Engineer: The target is a tRNA ligase phosphodiesterase domain-containing protein from Magnoliopsida, possibly just one domain of it: MVIVPVVTHNEIKSLLPVIKQLCEKDPKIKAFFEDKDLQSKAHVTLAHKGAHGVAAVAKYGEYLKRDVPVGLTSLLFSDKVAALEASLGSVDGETISSKNEWPHVTIWTAPGVPPKEANTLPELVSEGKAIRINIIPAFTISGTLEFY

The starting design is a 70-residue minibinder: SLSEDELYERAWPKVEKWLRKNGLIPDKEDPDDPDAPPPEKKPAKNITFNREDFDGDPAAERLMRRILGQ

A model of the two together, with the target as the first chain:
């Protein structure tokens, strides 16, 4: 059994401004998202017990229920998955870091596609098989650090 | 002596069970995929625990305090 420290953002509507901004910049983004059901909750996984151990996961308890700034820096998408690249901010002057190599918020998956597929997006972009659109300036949301 | 990691790994089943029972993590089993959307949690029933909750196991008590930030 695995406990996961995550930063969650429970209101899907708070992502609509960033999606609208991107759609206004690029018709390909608008066409891609026009017929897709986006996930209702946003989260950034900080660590996973199976990969990082219980002690590493438990250390996030120091920040339990704290508000964490999350900067959304890029949108990446393929025909199977879409995710926002995330940069975690600071709480009381200490930057919250993820144990994942590529912190992200998954916003859509095709039917039957597992959420972990989002982790392939950076490599798929480098191979020309996925699209990256930078968000400049970064769009900041606030999440809550919780255990799941 | 065992390392902190090893002590916590051994204590984890008791702490996990308590966390689930009290609504601090979801009732259903953890997903195999660490990137899966977090399931909805029930409202927490308790945010404090007693020695008896863990049969007096000091490693479980320490792990629980660490997770709760206490």
């Amino acid at each position: 059994m695995v406990i996961v420290p995550v930063v969650t953002h429970n209101e899907i509507k708070s992502l609509l401004p960033v999606i609208k901004q991107l759609c206004e910049k690029d018709p390909k983004i608008k066409a891609f998202f026009e017929d897709k059901d986006l996930q209702s909750k946003a989260h950034v996984t900080l660590a996973h017990k199976g990969a990082h151990g219980v002690a590493a996961v438990a250390k996030y308890g120091e920040y339990l229920k704290r508000d964490v700034p999350v900067g959304l820096t890029s949108l990446l998408f393929s025909d199977k998955v879409a995710a926002l690249e995330a940069s975690l901010g600071s709480v009381d002057g200490e930057t919250i870091s993820s144990k994942n190599e590529w912190p992200h918020v998954t916003i859509w998956t095709a039917p039957g596609v597992p959420p972990k597929e989002a982790n392939t997006l950076p490599e798929l972009v480098s191979e020309g098989k996925a699209i990256r659109i930078n968000i400049i300036p970064a769009f900041t949301i606030s999440g809550t650090l919780e255990f799941y | 002596s065992l390392s902190e990691d090893e002590l916590y790994e051994r204590a984890w089943p008791k702490v996990e069970k308590w966390l689930r029972k009290n609504g601090l993590i979801p009732d259903k089993e953890d997903p195999d995929d660490p990137d899966a959307p977090p399931p909805e949690k029930k409202p927490a029933k308790n945010i404090t625990f007693n020695r008896e909750d863990f049969d007096g196991d000091p490693a479980a008590e320490r792990l629980m305090r660490r997770i709760l930030g206490q």

Where do they meet?

Analyst: The binder's two helices sit against target V54, A55, A58 and K59. Its long loop runs past target F147 and Y148 and reaches H43, P115 and K116. Every structure here is modeled, so every binding effect is a prediction.

Engineer: W12, in the binder's first helix, packs against target I3, K49 and V54. W12I: keep or toss, going by predicted binding?

Analyst: Toss; predicted binding worsens. The mutant has no reliable pose. Isoleucine is hydrophobic too, but probably cannot cover the surface that the broad indole ring does.

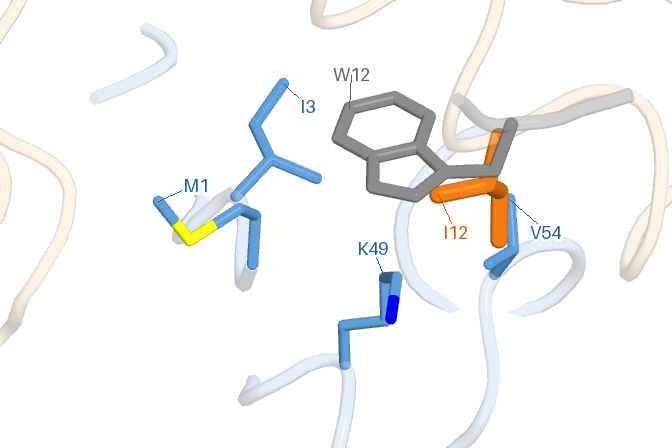
W12I laid onto the parent's pose near target I3, K49 and V54, with the old side chain gray, the new one orange and target residues blue. Here and below, any dashes link polar atoms that lie close in one sampled model; the description keeps to bonds found in a majority of the models.

Engineer: Binder E16, on the same helix, touches target M1. How does E16Y alter the interaction?

Analyst: It is predicted to diminish, and the placement of the binder becomes uncertain. That modest contact with M1 doesn't explain the loss.

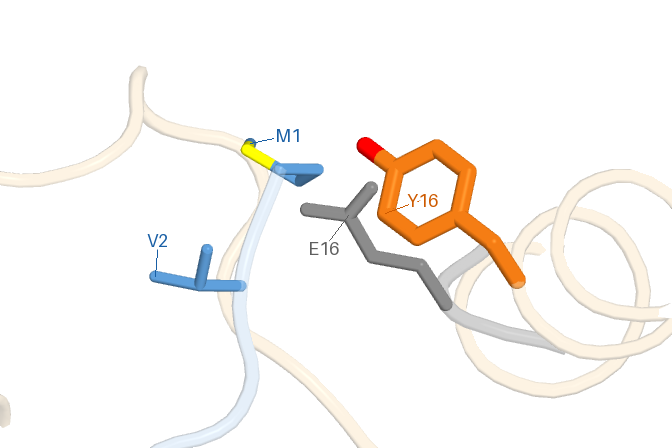
E16Y beside target M1 and V2.

Engineer: I67, in the binder's second helix, rests on target A58 and F147. Would I67M strengthen binding?

Analyst: Yes, it is expected to, and this mutant becomes the parent. Methionine touches the same residues, so its longer, unbranched chain may simply settle between them more comfortably.

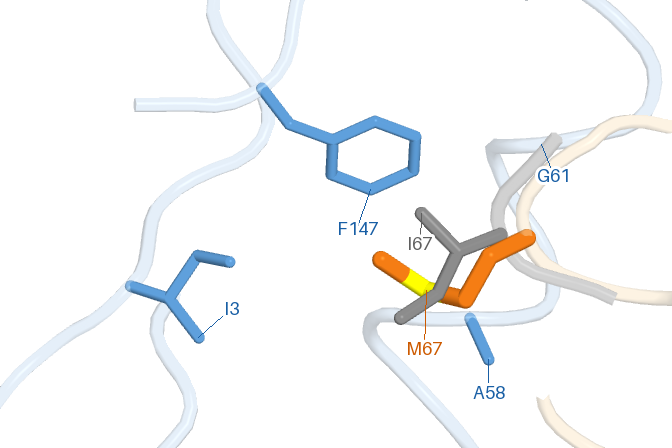
I67M among target I3, A58, G61 and F147.

Engineer: Back to binder W12, against target I3, K49 and V54. Keep or toss W12Q?

Analyst: Toss; predicted binding drops sharply, with no dependable pose. Glutamine gives up both size and hydrophobicity. Together with isoleucine, it suggests this spot needs a large nonpolar face.

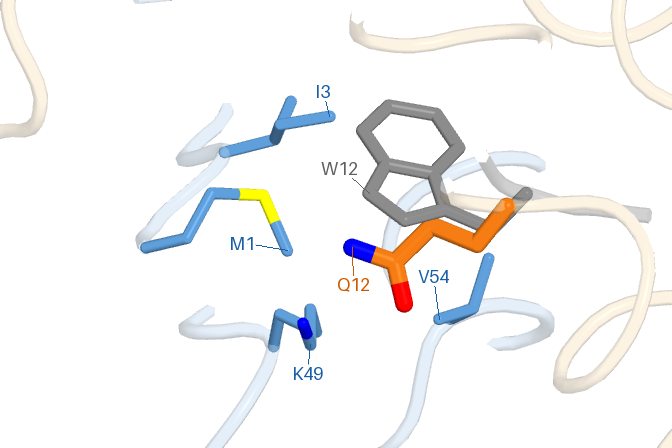
W12Q near target M1, I3, K49 and V54.

Engineer: Binder Y8, in the first helix, packs on target V54 and A55. Loop residue D30 touches target V2 and hydrogen-bonds to the backbone of I3. What do Y8F and D30E do together?

Analyst: They enhance the predicted interaction, and both enter the parent. F8 keeps the same partners, while E30 touches target M1 instead. Binder E16 loses target M1, and binder I25 loses target I3. A ring without the hydroxyl may suit the nonpolar patch, but neither substitution can be credited alone.

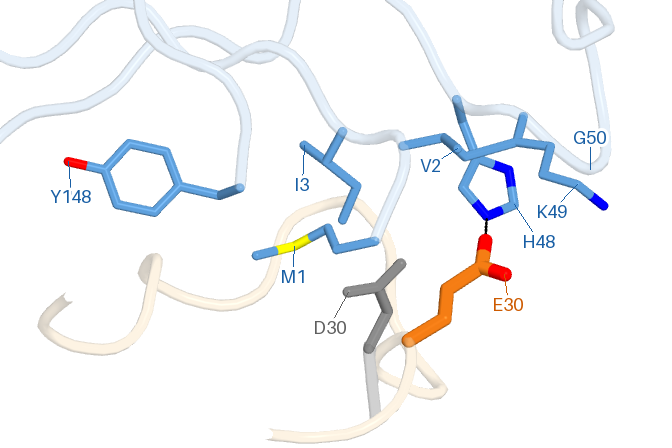
D30E near target M1, V2 and I3.

Engineer: The binder's loop residue K41 forms a salt bridge with target E146, hydrogen-bonds to the F147 backbone and packs on Y148. Binder R66, in the second helix, lies on target A58 and K59. Would K41Y with R66M bind more strongly?

Analyst: No, binding is predicted to weaken. Y41 keeps the backbone bond and packing but has no salt bridge, and M66 keeps arginine's partners. Binder P39 gains target Y148, while binder E30 loses target M1. Losing the charge pair may hurt, though R66M could contribute.

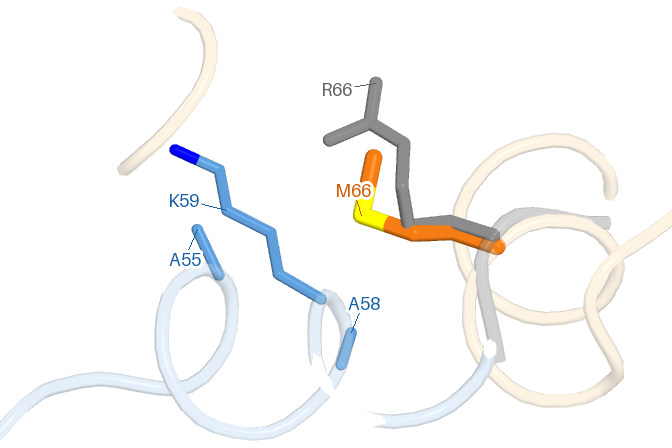
R66M beside target A55, A58 and K59.

Engineer: Binder L63, in the second helix, packs against target V54. L63Y: keep or toss?

Analyst: Toss; computed binding is far worse, and no trustworthy pose emerges. Tyrosine may be too bulky for the space next to V54.

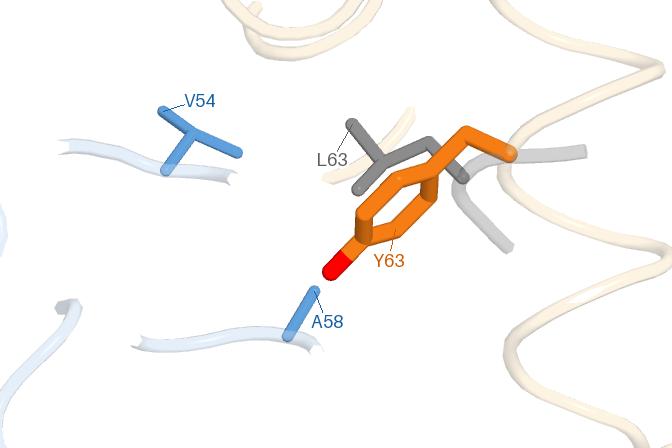
L63Y laid onto the parent's pose by target V54 and A58.

Engineer: Binder D5, in the first helix, grazes target A55, and binder M67 sits on target A58 and F147. State the effect of D5A with M67I.

Analyst: The predicted interaction is greatly diminished. A5 still only grazes target A55. I67 touches target I3, A58 and F147, while binder I25 loses F147. Reversing the earlier methionine gain plausibly costs something, but D5A's share is unknown.

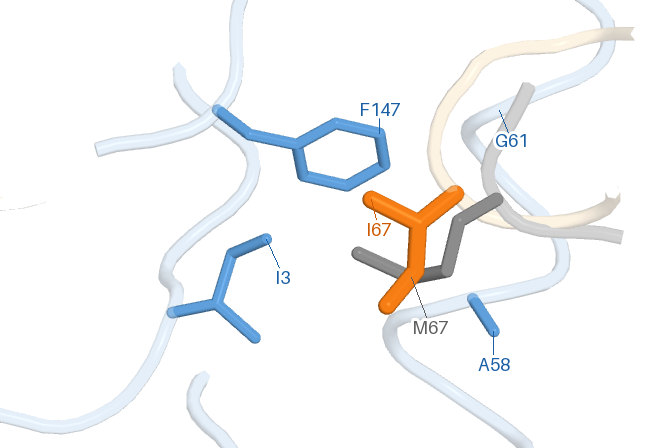
M67I among target I3, A58, G61 and F147.

Engineer: Binder E9, in the first helix, packs on target V54 and hydrogen-bonds to its backbone. Would E9L make binding stronger?

Analyst: No, it is expected to become much weaker. Leucine hardly reaches V54, although binder I25 regains target I3. A hydrocarbon side chain cannot make the hydrogen bond, which probably helps anchor this helix.

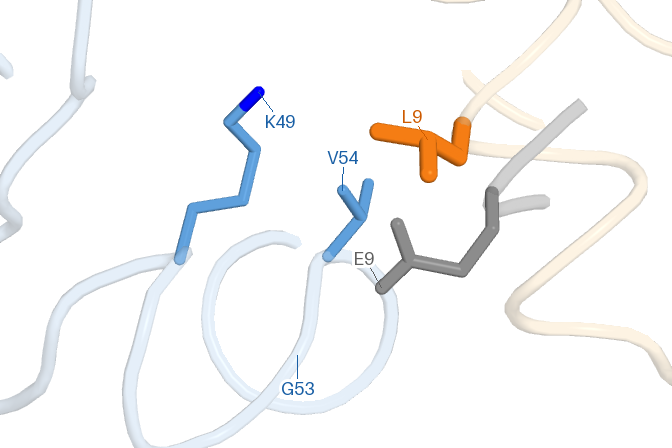
E9L near target K49, G53 and V54.

Engineer: Binder K41 again, with its hold on target E146, F147 and Y148. Is K41P one to keep?

Analyst: Toss it; modeled binding worsens. Proline retains only the Y148 packing. Binder P39 gains Y148 too, but binder I25, P26 and E30 lose target F147, Y148 and M1, respectively. Lacking both a charge and a backbone NH, proline probably loosens the loop's grip.

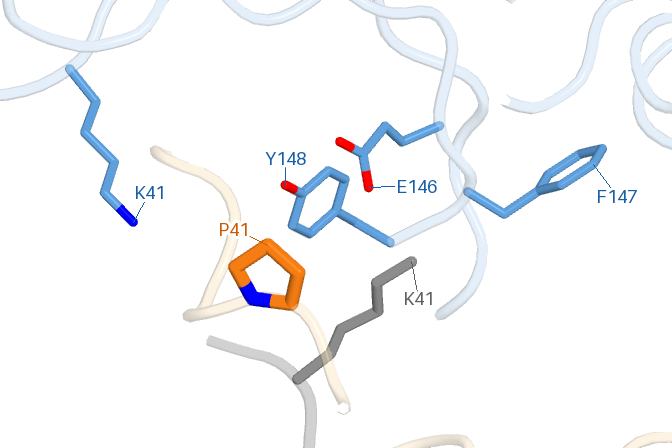
Binder K41P beside target K41, E146, F147 and Y148.

Engineer: Binder F8 covers target V54 and A55. How does F8V change the interaction?

Analyst: It is predicted to fall steeply, leaving no convincing pose. Valine is probably too short to stand in for the ring, and its branching is less favorable in a helix.

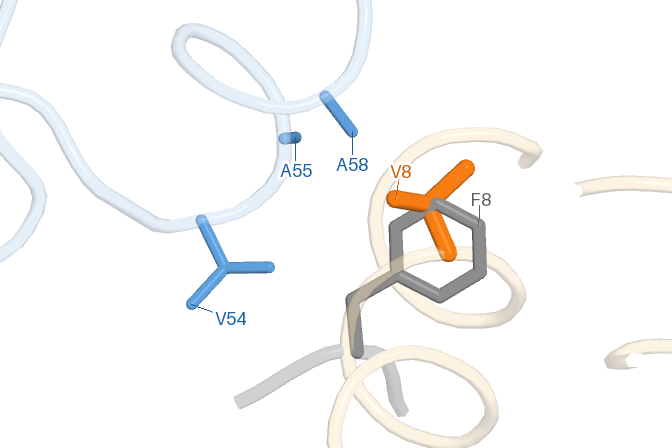
F8V near target V54, A55 and A58.

Engineer: If binder L63, against target V54, became phenylalanine, would L63F bind more tightly?

Analyst: No, far more weakly by prediction, again without a settled pose. Since phenylalanine fares like tyrosine, the likely problem is the ring's bulk or shape rather than the hydroxyl.

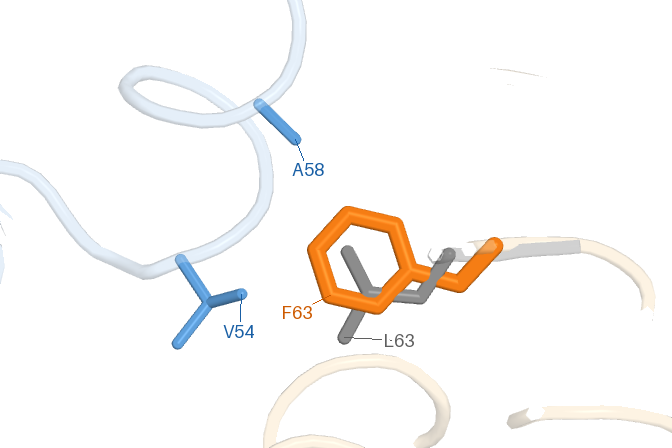
L63F laid onto the parent's pose by target V54 and A58.

Engineer: Binder K41 engages target E146, F147 and Y148, and binder L63 meets target V54. K41F plus L63V: keep or toss?

Analyst: Toss; predicted binding is much worse, and the pose is unreliable. Phenylalanine cannot form the salt bridge, and valine may fall short of V54. Either or both could be responsible.

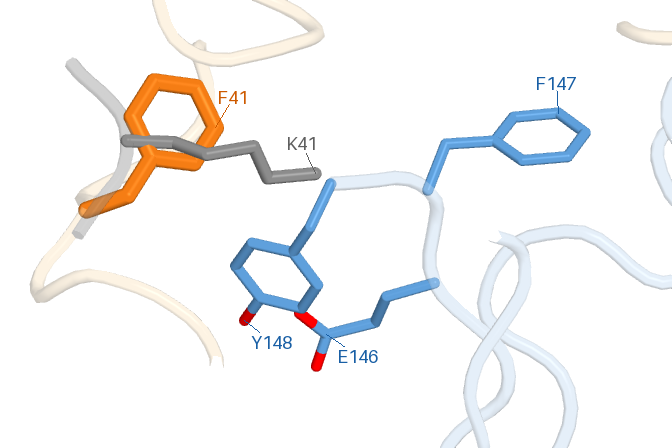
Binder K41F beside target E146, F147 and Y148.

Engineer: How does K41R, at the binder lysine paired with target E146, alter the interaction?

Analyst: The computed interaction is diminished. Yet arginine preserves the salt bridge, the bond to target F147's backbone and the packing on Y148. The contacts don't explain this, and positive charge alone seems insufficient.

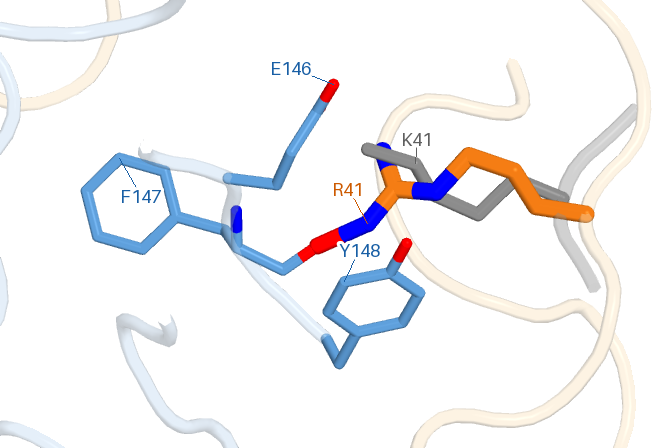
Binder K41R beside target E146, F147 and Y148.

Engineer: Would F8M, replacing the binder's ring on target V54 and A55, strengthen binding?

Analyst: No, a large weakening is predicted. Methionine keeps A55 but loses V54. Along with the valine result, this suggests that a flat ring spans the patch better than an aliphatic chain.

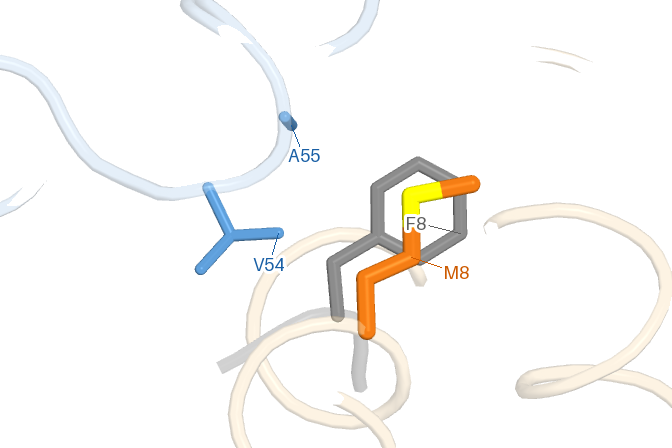
F8M beside target V54 and A55.

Engineer: Binder P38, in the loop, packs on target H43 and Y148. Keep or toss P38L?

Analyst: Keep; predicted binding improves, making this the parent. Leucine holds both contacts and also reaches target V4. Binder P34 takes over from D35 in making a backbone hydrogen bond to target H43, and binder D35 gains a hydrogen bond to target H104. Extra nonpolar packing and a freer backbone may both help.

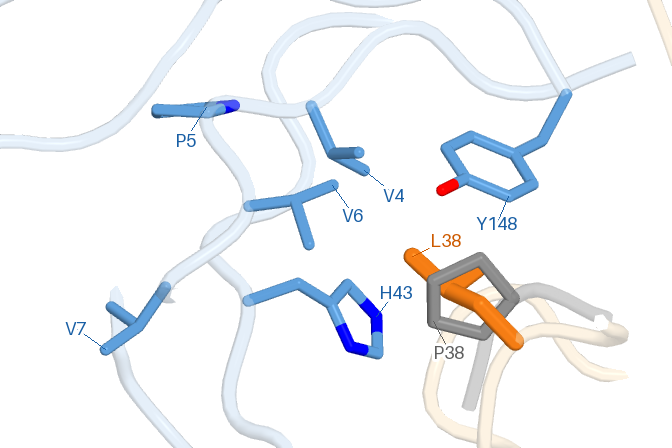
P38L among target V4, V6, H43 and Y148.

Engineer: Binder F8 lies on target V54 and A55, and binder M67 now touches target M1, A58 and F147. State what F8L with M67K does.

Analyst: The predicted interaction is strongly diminished. L8 shifts to target A55, A58 and K59, and K67 trades its packing for a salt bridge with target E62. Binder D5 gains target A55 and a salt bridge with K59, and binder W12 gains target A58. However, binder E9 loses its bond to target V54, binder L63 loses V54, and binder K41 stops packing on target E146. The helices seem to slide away from V54, though neither substitution is isolated.

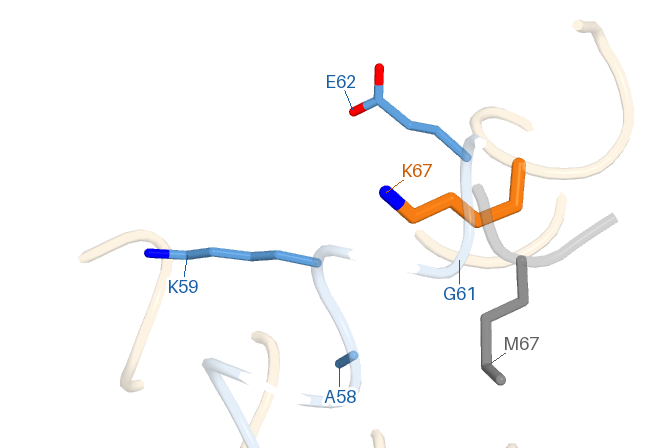
M67K near target A58, K59 and E62, with the old binder laid onto the new pose.

Engineer: Binder E61, in the second helix, has no lasting target contact. Would E61V strengthen binding?

Analyst: No, predicted binding stays about the same, so the parent stands. Valine makes no steady contact either, which probably explains the tolerance. Binder L38 and K41 lose packing on target V4 and E146, respectively, at no evident cost.

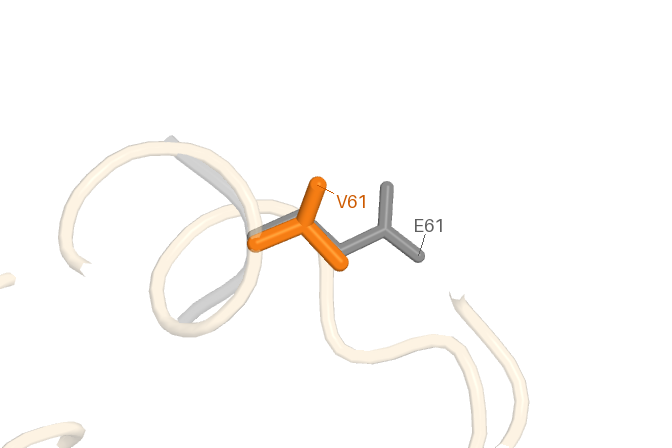
E61V, with no target residue close enough to draw.

Engineer: Binder I25, in the loop, rests on target F147 and Y148. I25L: keep or toss?

Analyst: Either; predicted binding is essentially unaffected, and the parent retains isoleucine. Leucine keeps both partners and adds target I3, while the same V4 and E146 packing drops away. The two similarly sized side chains appear interchangeable here.

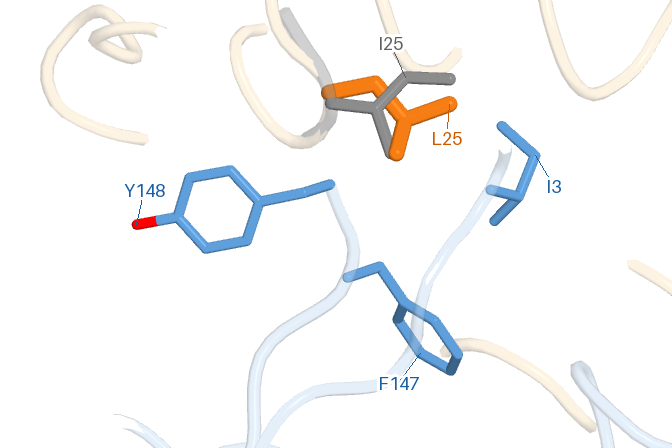
I25L beside target I3, F147 and Y148.

Engineer: Which design comes out best overall?

Analyst: The one carrying Y8F, D30E, P38L and I67M. It has a confidently modeled interface and is predicted to bind far better than the start.

Its sequence is: SLSEDELFERAWPKVEKWLRKNGLIPDKEEPDDPDAPLPEKKPAKNITFNREDFDGDPAAERLMRRMLGQ

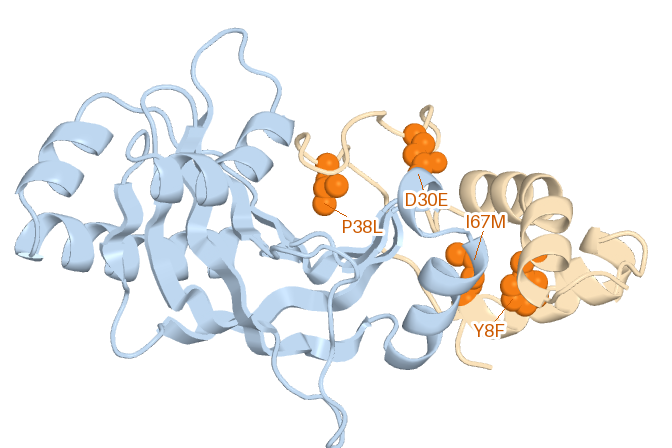
The final complex, with the target pale blue, the binder pale orange and the side chains that differ from the start as orange spheres.

Engineer: So what does this target want from a binder?

Analyst: The predictions favor a close fit around target V54: an aromatic ring at binder position 8, tryptophan at 12, leucine at 63, and glutamate at 9 to bond with the target backbone. They also favor methionine at binder position 67, against target A58 and F147.

In the binder's loop, they favor leucine at 38 against target V4, H43 and Y148, lysine at 41 facing target E146, and either isoleucine or leucine at 25. Binder D33, P34 and D35 supply further hydrogen bonds, though no mutant tests them.

The substitutions to avoid, by these predictions, are aliphatic residues at binder position 8, leucine at 9, smaller residues at 12, tyrosine at 16, aromatic rings at 63, and replacements for lysine at 41, even arginine.